Target sequence: MSVLVLGGHECMEKDYKSLLREKGYNTKIYTKMPSGLKKRIGNPDAIVLLMSTISHSMAELAIRDAKRKKIPVIKVKNSSKEAFYDCIKDIDKCVGDCSQCKLKCRS

Starting binder sequence: PAEMVYNYLVRKFGVQELRDIARQEGPHEIMTDLAELALEDMGFDVDKPENKEFAKRVASFSVDRLRALN

This is the structural model for those sequences.
């Protein structure tokens, strides 16, 4: 089971991966826009957007591609470890019901 | 034609973010993806080869225009 994380702080990549690993998810992280983002999105079980740090173009490309592929999108308002954990602790509910995925994120 | 789509991109994302993209490694691929997004917004079928080719031309035009702005 896999999760794609877009945005966030580079220094926190291990924290994001560690928290998702506890839930049994393998994690790819892009803190900056990579070349070929559409190819790199692939088909993960969920996409997490760290809205305070993600660029507008990266967010738009990811949301558009996720909608086309029906991949659940989780928007986290800030990039702190606590905000990330609070949003993803129930991520299994989003993976099981992508049309109803609306996890609340603490600011 | 290409300029129309470039102007759409500037309105949607702002010139500063697009300039930053033009200075990155591999800007043409990123800009092609954004051009396809813009064409889709304008009602074009981006799965058609002619529209994918047009998106590449928009990307080249846009990178050149953005680099000229200094």

The target is an ABC transporter substrate-binding protein from Eubacteriales, or possibly one domain of it, and the binder is a helical minibinder of 70 residues. The site on the target includes loop residues Met33 to Gly36 and Ser55, along with helical residues Leu37 to Lys39, His56 to Met58, Glu60, Leu61, Arg64 and Arg68.

All structures here are predictions, and each verdict on binding is calculated from the modelled interface, not measured. Every round swaps binder residues in the template, the best design so far, and is judged against it.

## Round 1

Q: Phe13, in the binder's first helix, rests against the target's His56, Ser57 and Glu60, while Gly26, in a loop, just grazes the target's Ser35. What do F13A and G26K do?

A: The pair is predicted to be very harmful, leaving no reliable bound arrangement. Removing the ring probably empties part of the interface, and lysine may not suit a loop shaped around glycine.

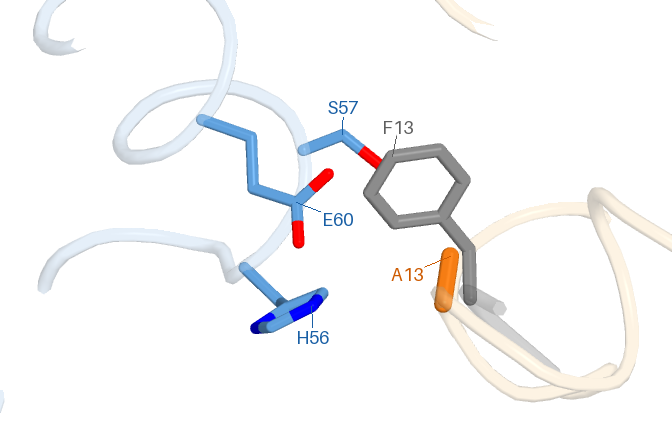
F13A beside the target's His56, Ser57 and Glu60, with the old side chain gray, the new one orange and target residues blue. These views use one predicted model apiece and draw its polar contacts as dashes; the text counts only contacts that most of the models share.

## Round 2

Q: The binder's Lys12 lies against the target's Glu60, close to the similarly charged Arg64. How does K12T fare alongside G26Q, in the loop near the target's Ser35?

A: These swaps are predicted to be severely harmful, and the binder cannot be placed with confidence. Threonine lacks lysine's reach and charge, but losing Gly26, as in round 1, could also be responsible.

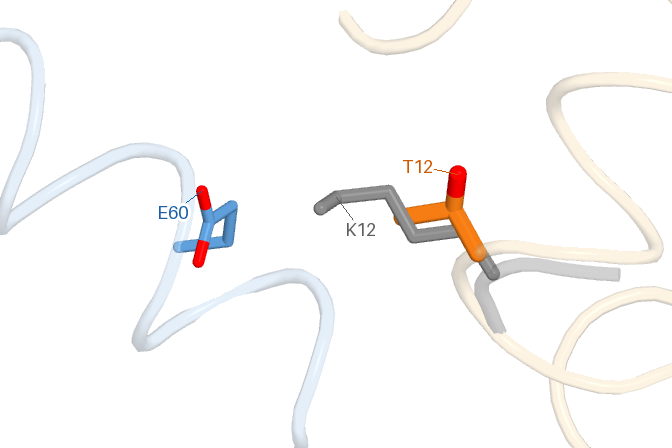
K12T near the target's Glu60.

## Round 3

Q: On the binder's third helix, Leu37 nestles against the target's Glu60, Leu61 and Arg64, and Asp41 forms a salt bridge with that arginine. What follows from L37F and D41L?

A: The combination is predicted to be very harmful, with no dependable pose. The ring may be too bulky for the space, and Leu41 gives up a charge pair. Their separate costs are unknown.

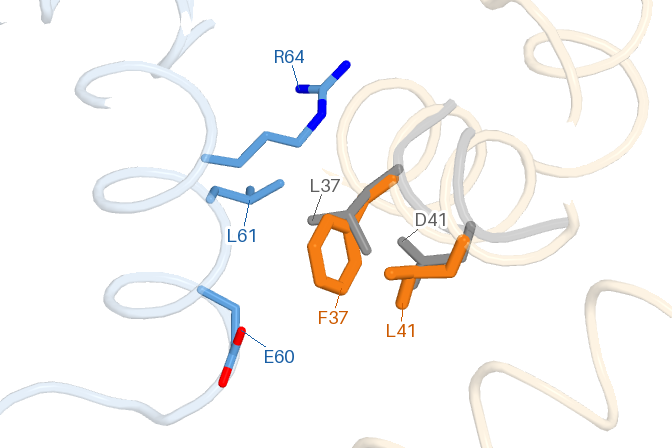
L37F and D41L with the target's Glu60, Leu61 and Arg64.

## Round 4

Q: Glu17, in the binder's second helix, touches the target's His56 and hydrogen-bonds to Ser57, including its backbone. The binder's Glu40 pairs with the target's Arg64. What about E17P with E40Q?

A: Together they are predicted to be highly harmful, and the modelled complex becomes uncertain. Proline has no side-chain acceptor for hydrogen bonds and can distort a helix, while glutamine cannot form a salt bridge.

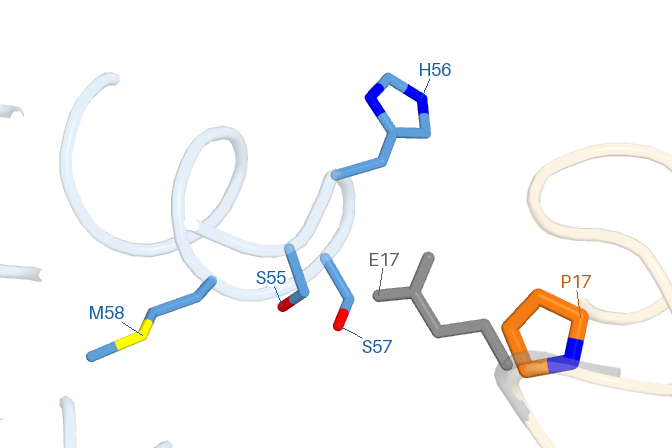
E17P beside the target's Ser55, His56, Ser57 and Met58.

## Round 5

Q: Ile21, in the binder's second helix, brushes the target's Ser57. Glu36, in the third, makes a salt bridge with the target's Lys38. How do I21M and E36P turn out?

A: This round is predicted to be very harmful, yielding no trustworthy pose. Proline within a main contact helix is the likelier cause, since it breaks backbone hydrogen bonding, though Met21 may contribute.

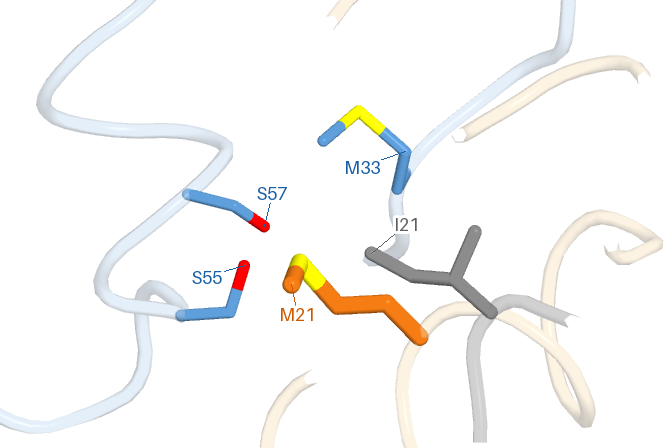
I21M, laid onto the earlier design's pose, with the target's Met33, Ser55 and Ser57.

## Round 6

Q: E17D shortens the binder's acid at the target's His56 and Ser57. L37I reshapes the side chain lying on the target's Glu60, Leu61 and Arg64. What is the effect?

A: Both together are predicted to be harmless, but bring no gain, so the template stays. Asp17 hydrogen-bonds to Ser57 and to the backbone of His56 and Ser57, and Ile37 keeps leucine's partners. The binder's Glu29 loses its hydrogen bond to the target's Ser35. Preserving each residue's chemistry seems sufficient here.

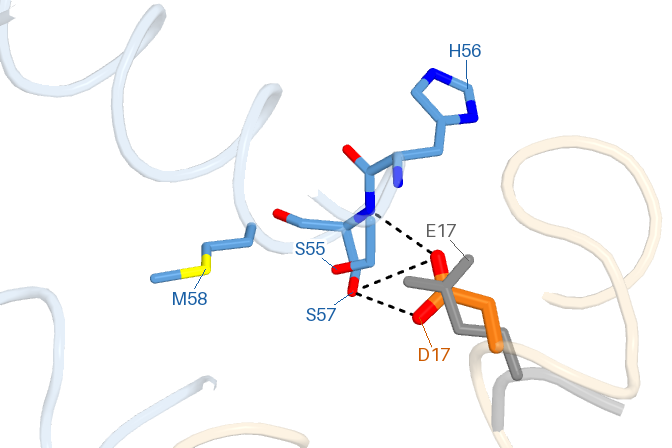
E17D with the target's Ser55, His56, Ser57 and Met58.

## Round 7

Q: The binder's Leu37 covers the target's Glu60, Leu61 and Arg64, and its Glu40 pairs with Arg64. What happens with L37V and E40Q?

A: The pair is predicted to be harmful. Val37 no longer reaches Leu61, and Gln40 offers Arg64 only a hydrogen bond. The binder's salt bridges from Glu36 and Asp41 also vanish, as does Glu29's hydrogen bond. Reduced packing and lost charge pairing plausibly both matter.

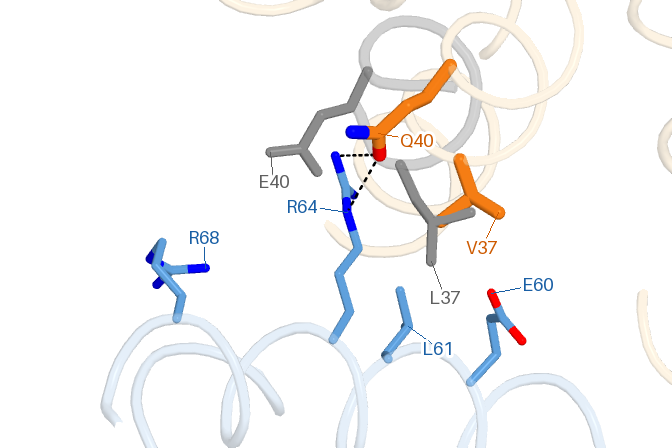
L37V and E40Q with the target's Glu60, Leu61, Arg64 and Arg68.

## Round 8

Q: Ile30, early in the binder's third helix, contacts the target's Met33 and Ser35. Does I30L make a difference?

A: The swap is predicted to be harmless, with essentially no change, and is not kept. Leu30 still meets Met33, but both it and the binder's Glu29 lose touch with Ser35. That suggests the Ser35 contacts contribute little.

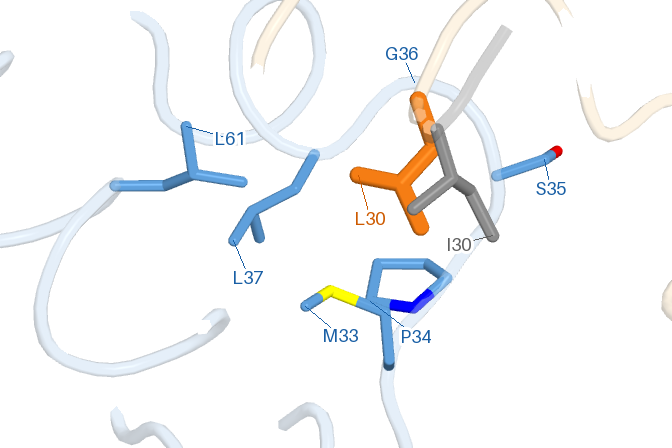
I30L near the target's Met33, Pro34, Ser35 and Gly36.

## Round 9

Q: E36R reverses the binder's charge opposite the target's Lys38. L37D puts an acid where leucine lies on the target's Glu60, Leu61 and Arg64. Where does that leave the design?

A: Overall, the swaps are predicted to be harmless, and the template is unchanged. Arg36 finds no stable partner, but Asp37 forms salt bridges with Arg64 and Arg68, and also meets Arg64 through packing and a backbone hydrogen bond. The binder's Glu29 shifts from the target's Ser35 to Lys39. The new charge pairs may offset what is lost.

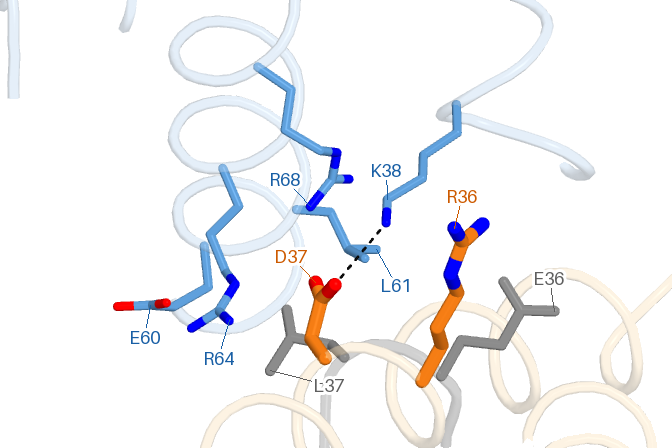
E36R and L37D with the target's Lys38, Glu60, Leu61, Arg64 and Arg68.

## Round 10

Q: The binder's Glu36 reaches to the target's Lys38 for a salt bridge. What does E36D, the same charge on a shorter arm, do?

A: It is predicted to be helpful, and this design becomes the template. Asp36 pairs with the target's Arg64 instead, while the binder's Asp41 lets go of that arginine and Glu29 loses its bond to Ser35. The shorter acid may hold Arg64 in a more favorable position.

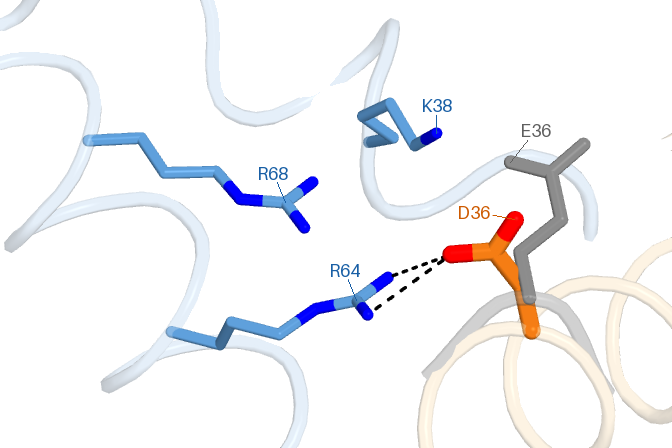
E36D with the target's Lys38, Arg64 and Arg68.

## Round 11

Q: The binder's Asp36 now pairs with the target's Arg64. How does D36Y compare?

A: Tyrosine is predicted to be harmful. It only skims the target's Lys38, and the binder's Lys12 ends up near the like-charged Arg64. Added packing, from the binder's Glu17 to the target's Ser55 and from Asp33 to Lys38, apparently cannot replace the salt bridge.

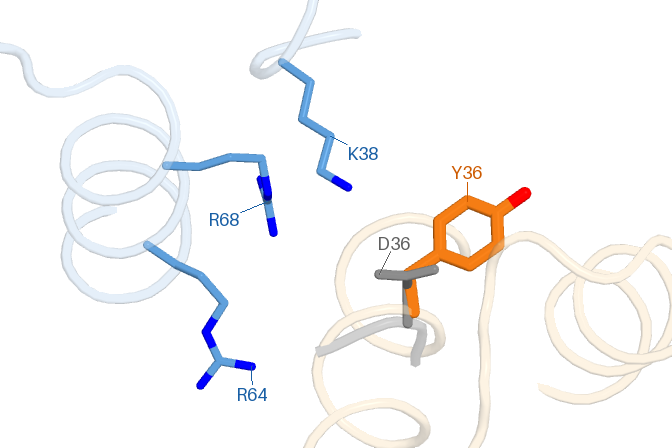
D36Y with the target's Lys38, Arg64 and Arg68.

## Round 12

Q: The binder's Glu17 lies against the target's His56 and hydrogen-bonds to Ser57 and to the backbone of both. What comes of E17S?

A: This swap is predicted to be harmful. Ser17 makes no lasting contact with the target. Backbone NH groups near a helix's start often welcome a carboxylate, and serine is probably too short, as well as uncharged, to stand in.

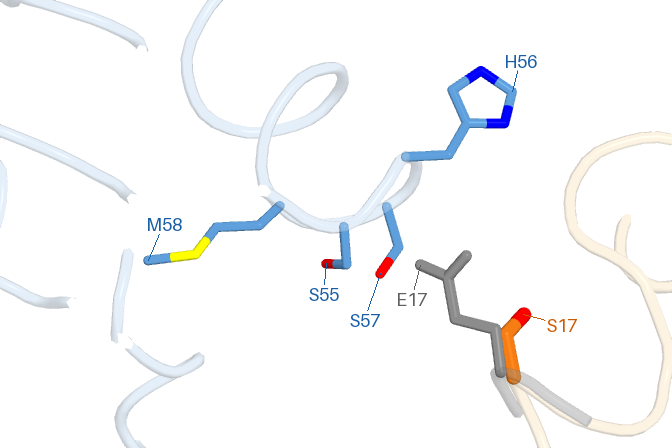
E17S beside the target's Ser55, His56, Ser57 and Met58.

## Round 13

Q: Pro27, at the start of the binder's third helix, has no stable target contact, and Ile30 touches the target's Met33. What do P27A and I30L do together?

A: The pair is predicted to be helpful, and both swaps enter the template. Ala27 remains out of contact, Leu30 keeps Met33, and the binder's Glu17 gains a hydrogen bond to the target's Ser55. I30L alone was neutral on the earlier template, hinting that Ala27 or the combination lets the helix settle differently, but neither swap can take sole credit.

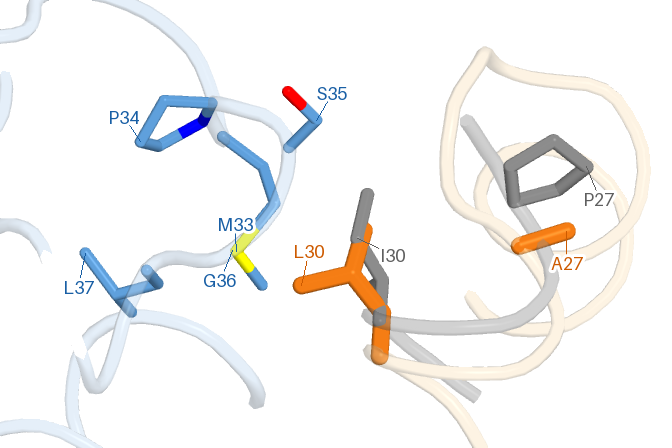
I30L and P27A near the target's Met33, Pro34, Ser35 and Gly36.

## Round 14

Q: Ala35 sits in the binder's third helix without a steady hold on the target. Does A35G matter?

A: Glycine is predicted to be harmful here. It makes no stable contact either, so contacts do not explain the result. Its flexibility may weaken the helix that presents the binder's Leu34, Asp36 and Leu37.

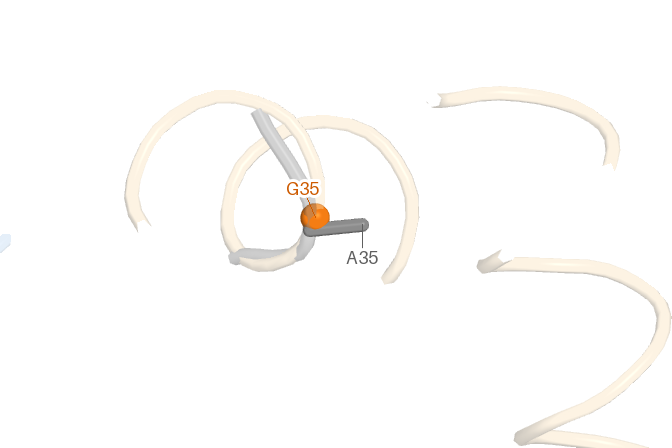
A35G, with no target residue close enough to be drawn.

## Round 15

Q: Ser60, in the binder's fourth helix, has no persistent contact with the target. What is the effect of S60T?

A: The swap is predicted to be harmless, and the template stands. Thr60 also stays clear of the target, and the fold presumably accommodates the extra methyl group.

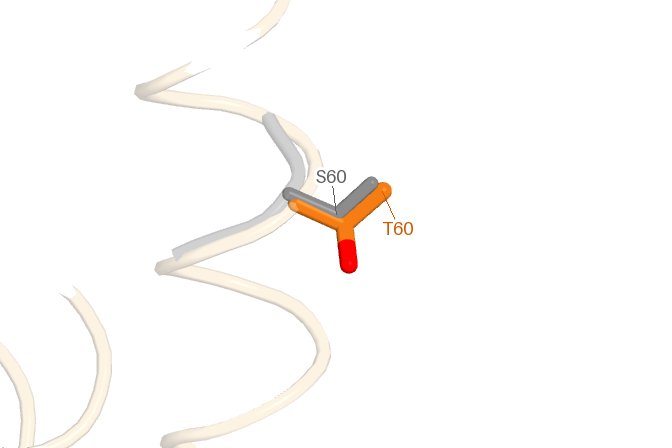
S60T, with no target residue near enough to be shown.

## Round 16

Q: The binder's Phe13 lies on the target's His56, Ser57 and Glu60, and its Glu40 now pairs with both Arg64 and Arg68. How do F13A and E40H fare?

A: They are predicted to be severely harmful, with no credible pose. Histidine is mostly neutral, so the binder probably loses charge pairing along with the ring's packing. Both rounds containing F13A go badly, although neither isolates it.

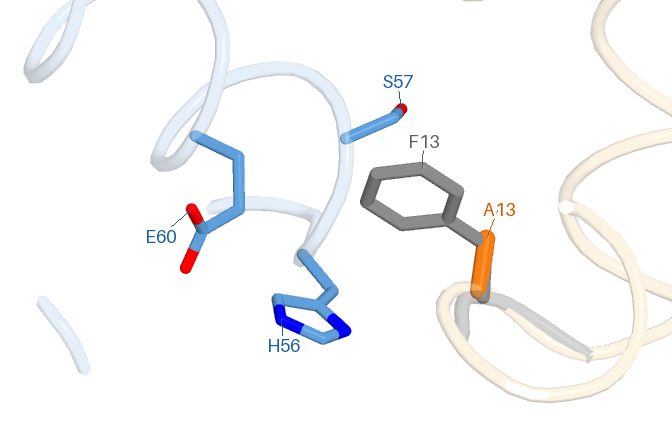
F13A, laid onto the earlier design's pose, with the target's His56, Ser57 and Glu60.

## Round 17

Q: The binder's Gly26 lightly touches the target's Ser35, and its Leu34 sits against the target's Ser57 and Leu61. What happens with G26E and L34E?

A: This combination is predicted to be very harmful, and the binder's placement is unresolved. Burying a charge against Leu61 is likely costly. Replacing Gly26 again accompanies a steep decline, so the loop may share the blame.

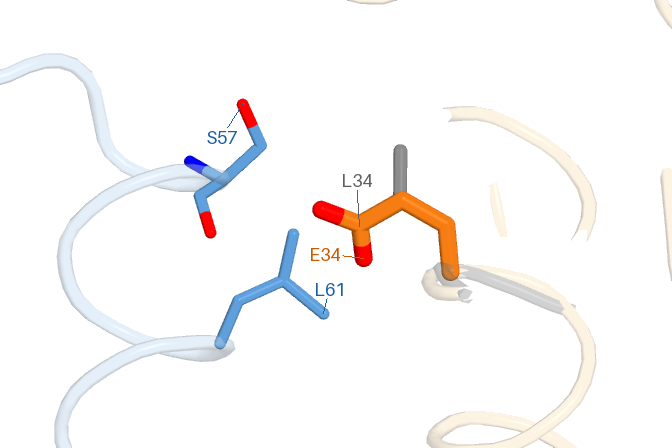
L34E, laid onto the earlier design's pose, with the target's Ser57 and Leu61.

## Round 18

Q: Neither Pro1, at the binder's tip, nor Asp41, in its third helix, holds the target steadily in this template. What do P1S and D41E bring?

A: The swaps are predicted to be helpful, and both join the template. Ser1 stays out of contact, while Glu41 comes near the target's Glu60, a like charge. The binder's Lys12 gains a salt bridge with Glu60, and Glu17 loses some packing on Ser57. That bridge may account for the gain, but the new residues' own contacts do not, and their roles cannot be separated.

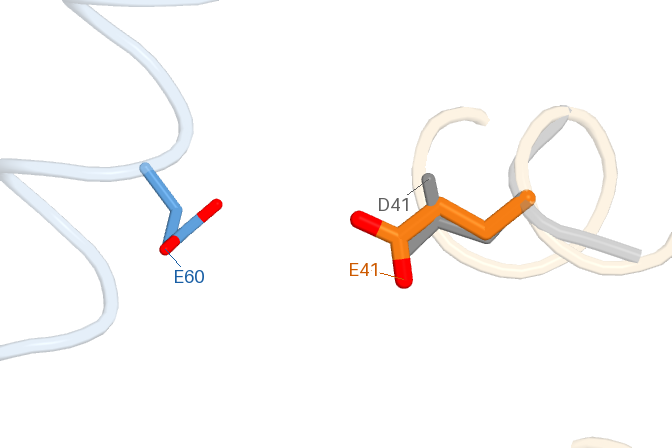
D41E near the target's Glu60.

## Round 19

Q: The binder's Glu17 still touches the target's His56 and hydrogen-bonds to Ser57 and the backbone of both. What does E17Y do?

A: On its own, this swap is predicted to be very harmful, leaving no convincing complex. Tyrosine lacks the carboxylate and probably crowds the spot. Among the replacements tried here, only aspartate appears in a design that holds its level.

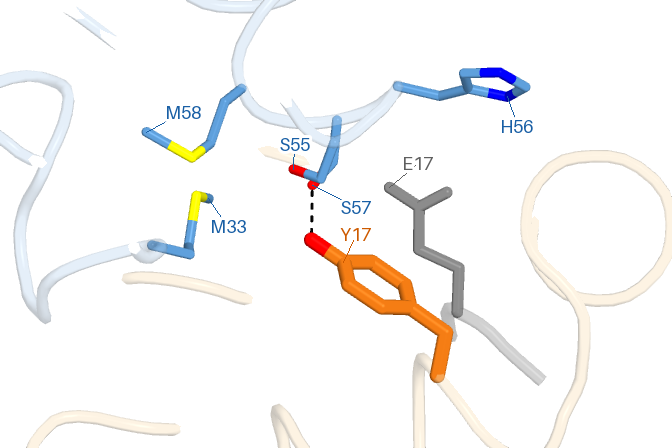
E17Y with the target's Met33, Ser55, His56, Ser57 and Met58.

## The final design

The best design is the template from round 18, carrying P1S, P27A, I30L, E36D and D41E. It is predicted to bind far better than the start, with a confidently modelled interface.

Final binder sequence: SAEMVYNYLVRKFGVQELRDIARQEGAHELMTDLADLALEEMGFDVDKPENKEFAKRVASFSVDRLRALN

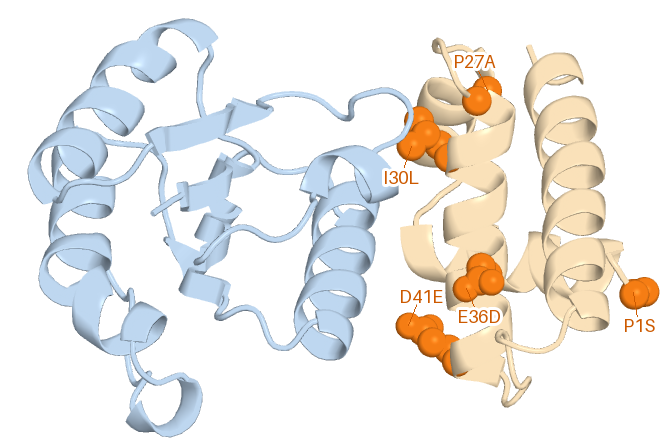
The whole final complex, with the target pale blue, the binder pale orange and side chains that differ from the start as orange spheres.

## What this target wants

The predictions favor an acid at binder position 17, hydrogen-bonding to the target's His56 and Ser57. They also favor acids facing the target's arginines, with Asp36 on Arg64 and Glu40 on Arg64 and Arg68. The evidence is clearest at 17 and 36, where swaps were tested alone.

Between these polar contacts, the favored design lays Phe13 on the target's His56, Ser57 and Glu60, and Leu34 and Leu37 on its Leu61. Support for these comes from paired swaps, and position 37 also tolerates isoleucine or aspartate in the combinations tried. At the edges, the binder's Lys12 pairs with the target's Glu60, Gln24 hydrogen-bonds to the backbone of Met33, and leucine or isoleucine at 30 covers that methionine.

The predictions argue against serine or tyrosine at binder position 17, tyrosine at 36 and glycine at 35. Less certainly, they discourage proline at 17 or 36, shrinking Lys12 or Phe13, replacing Gly26, charging position 34, putting phenylalanine or valine at 37, and neutralizing Glu40.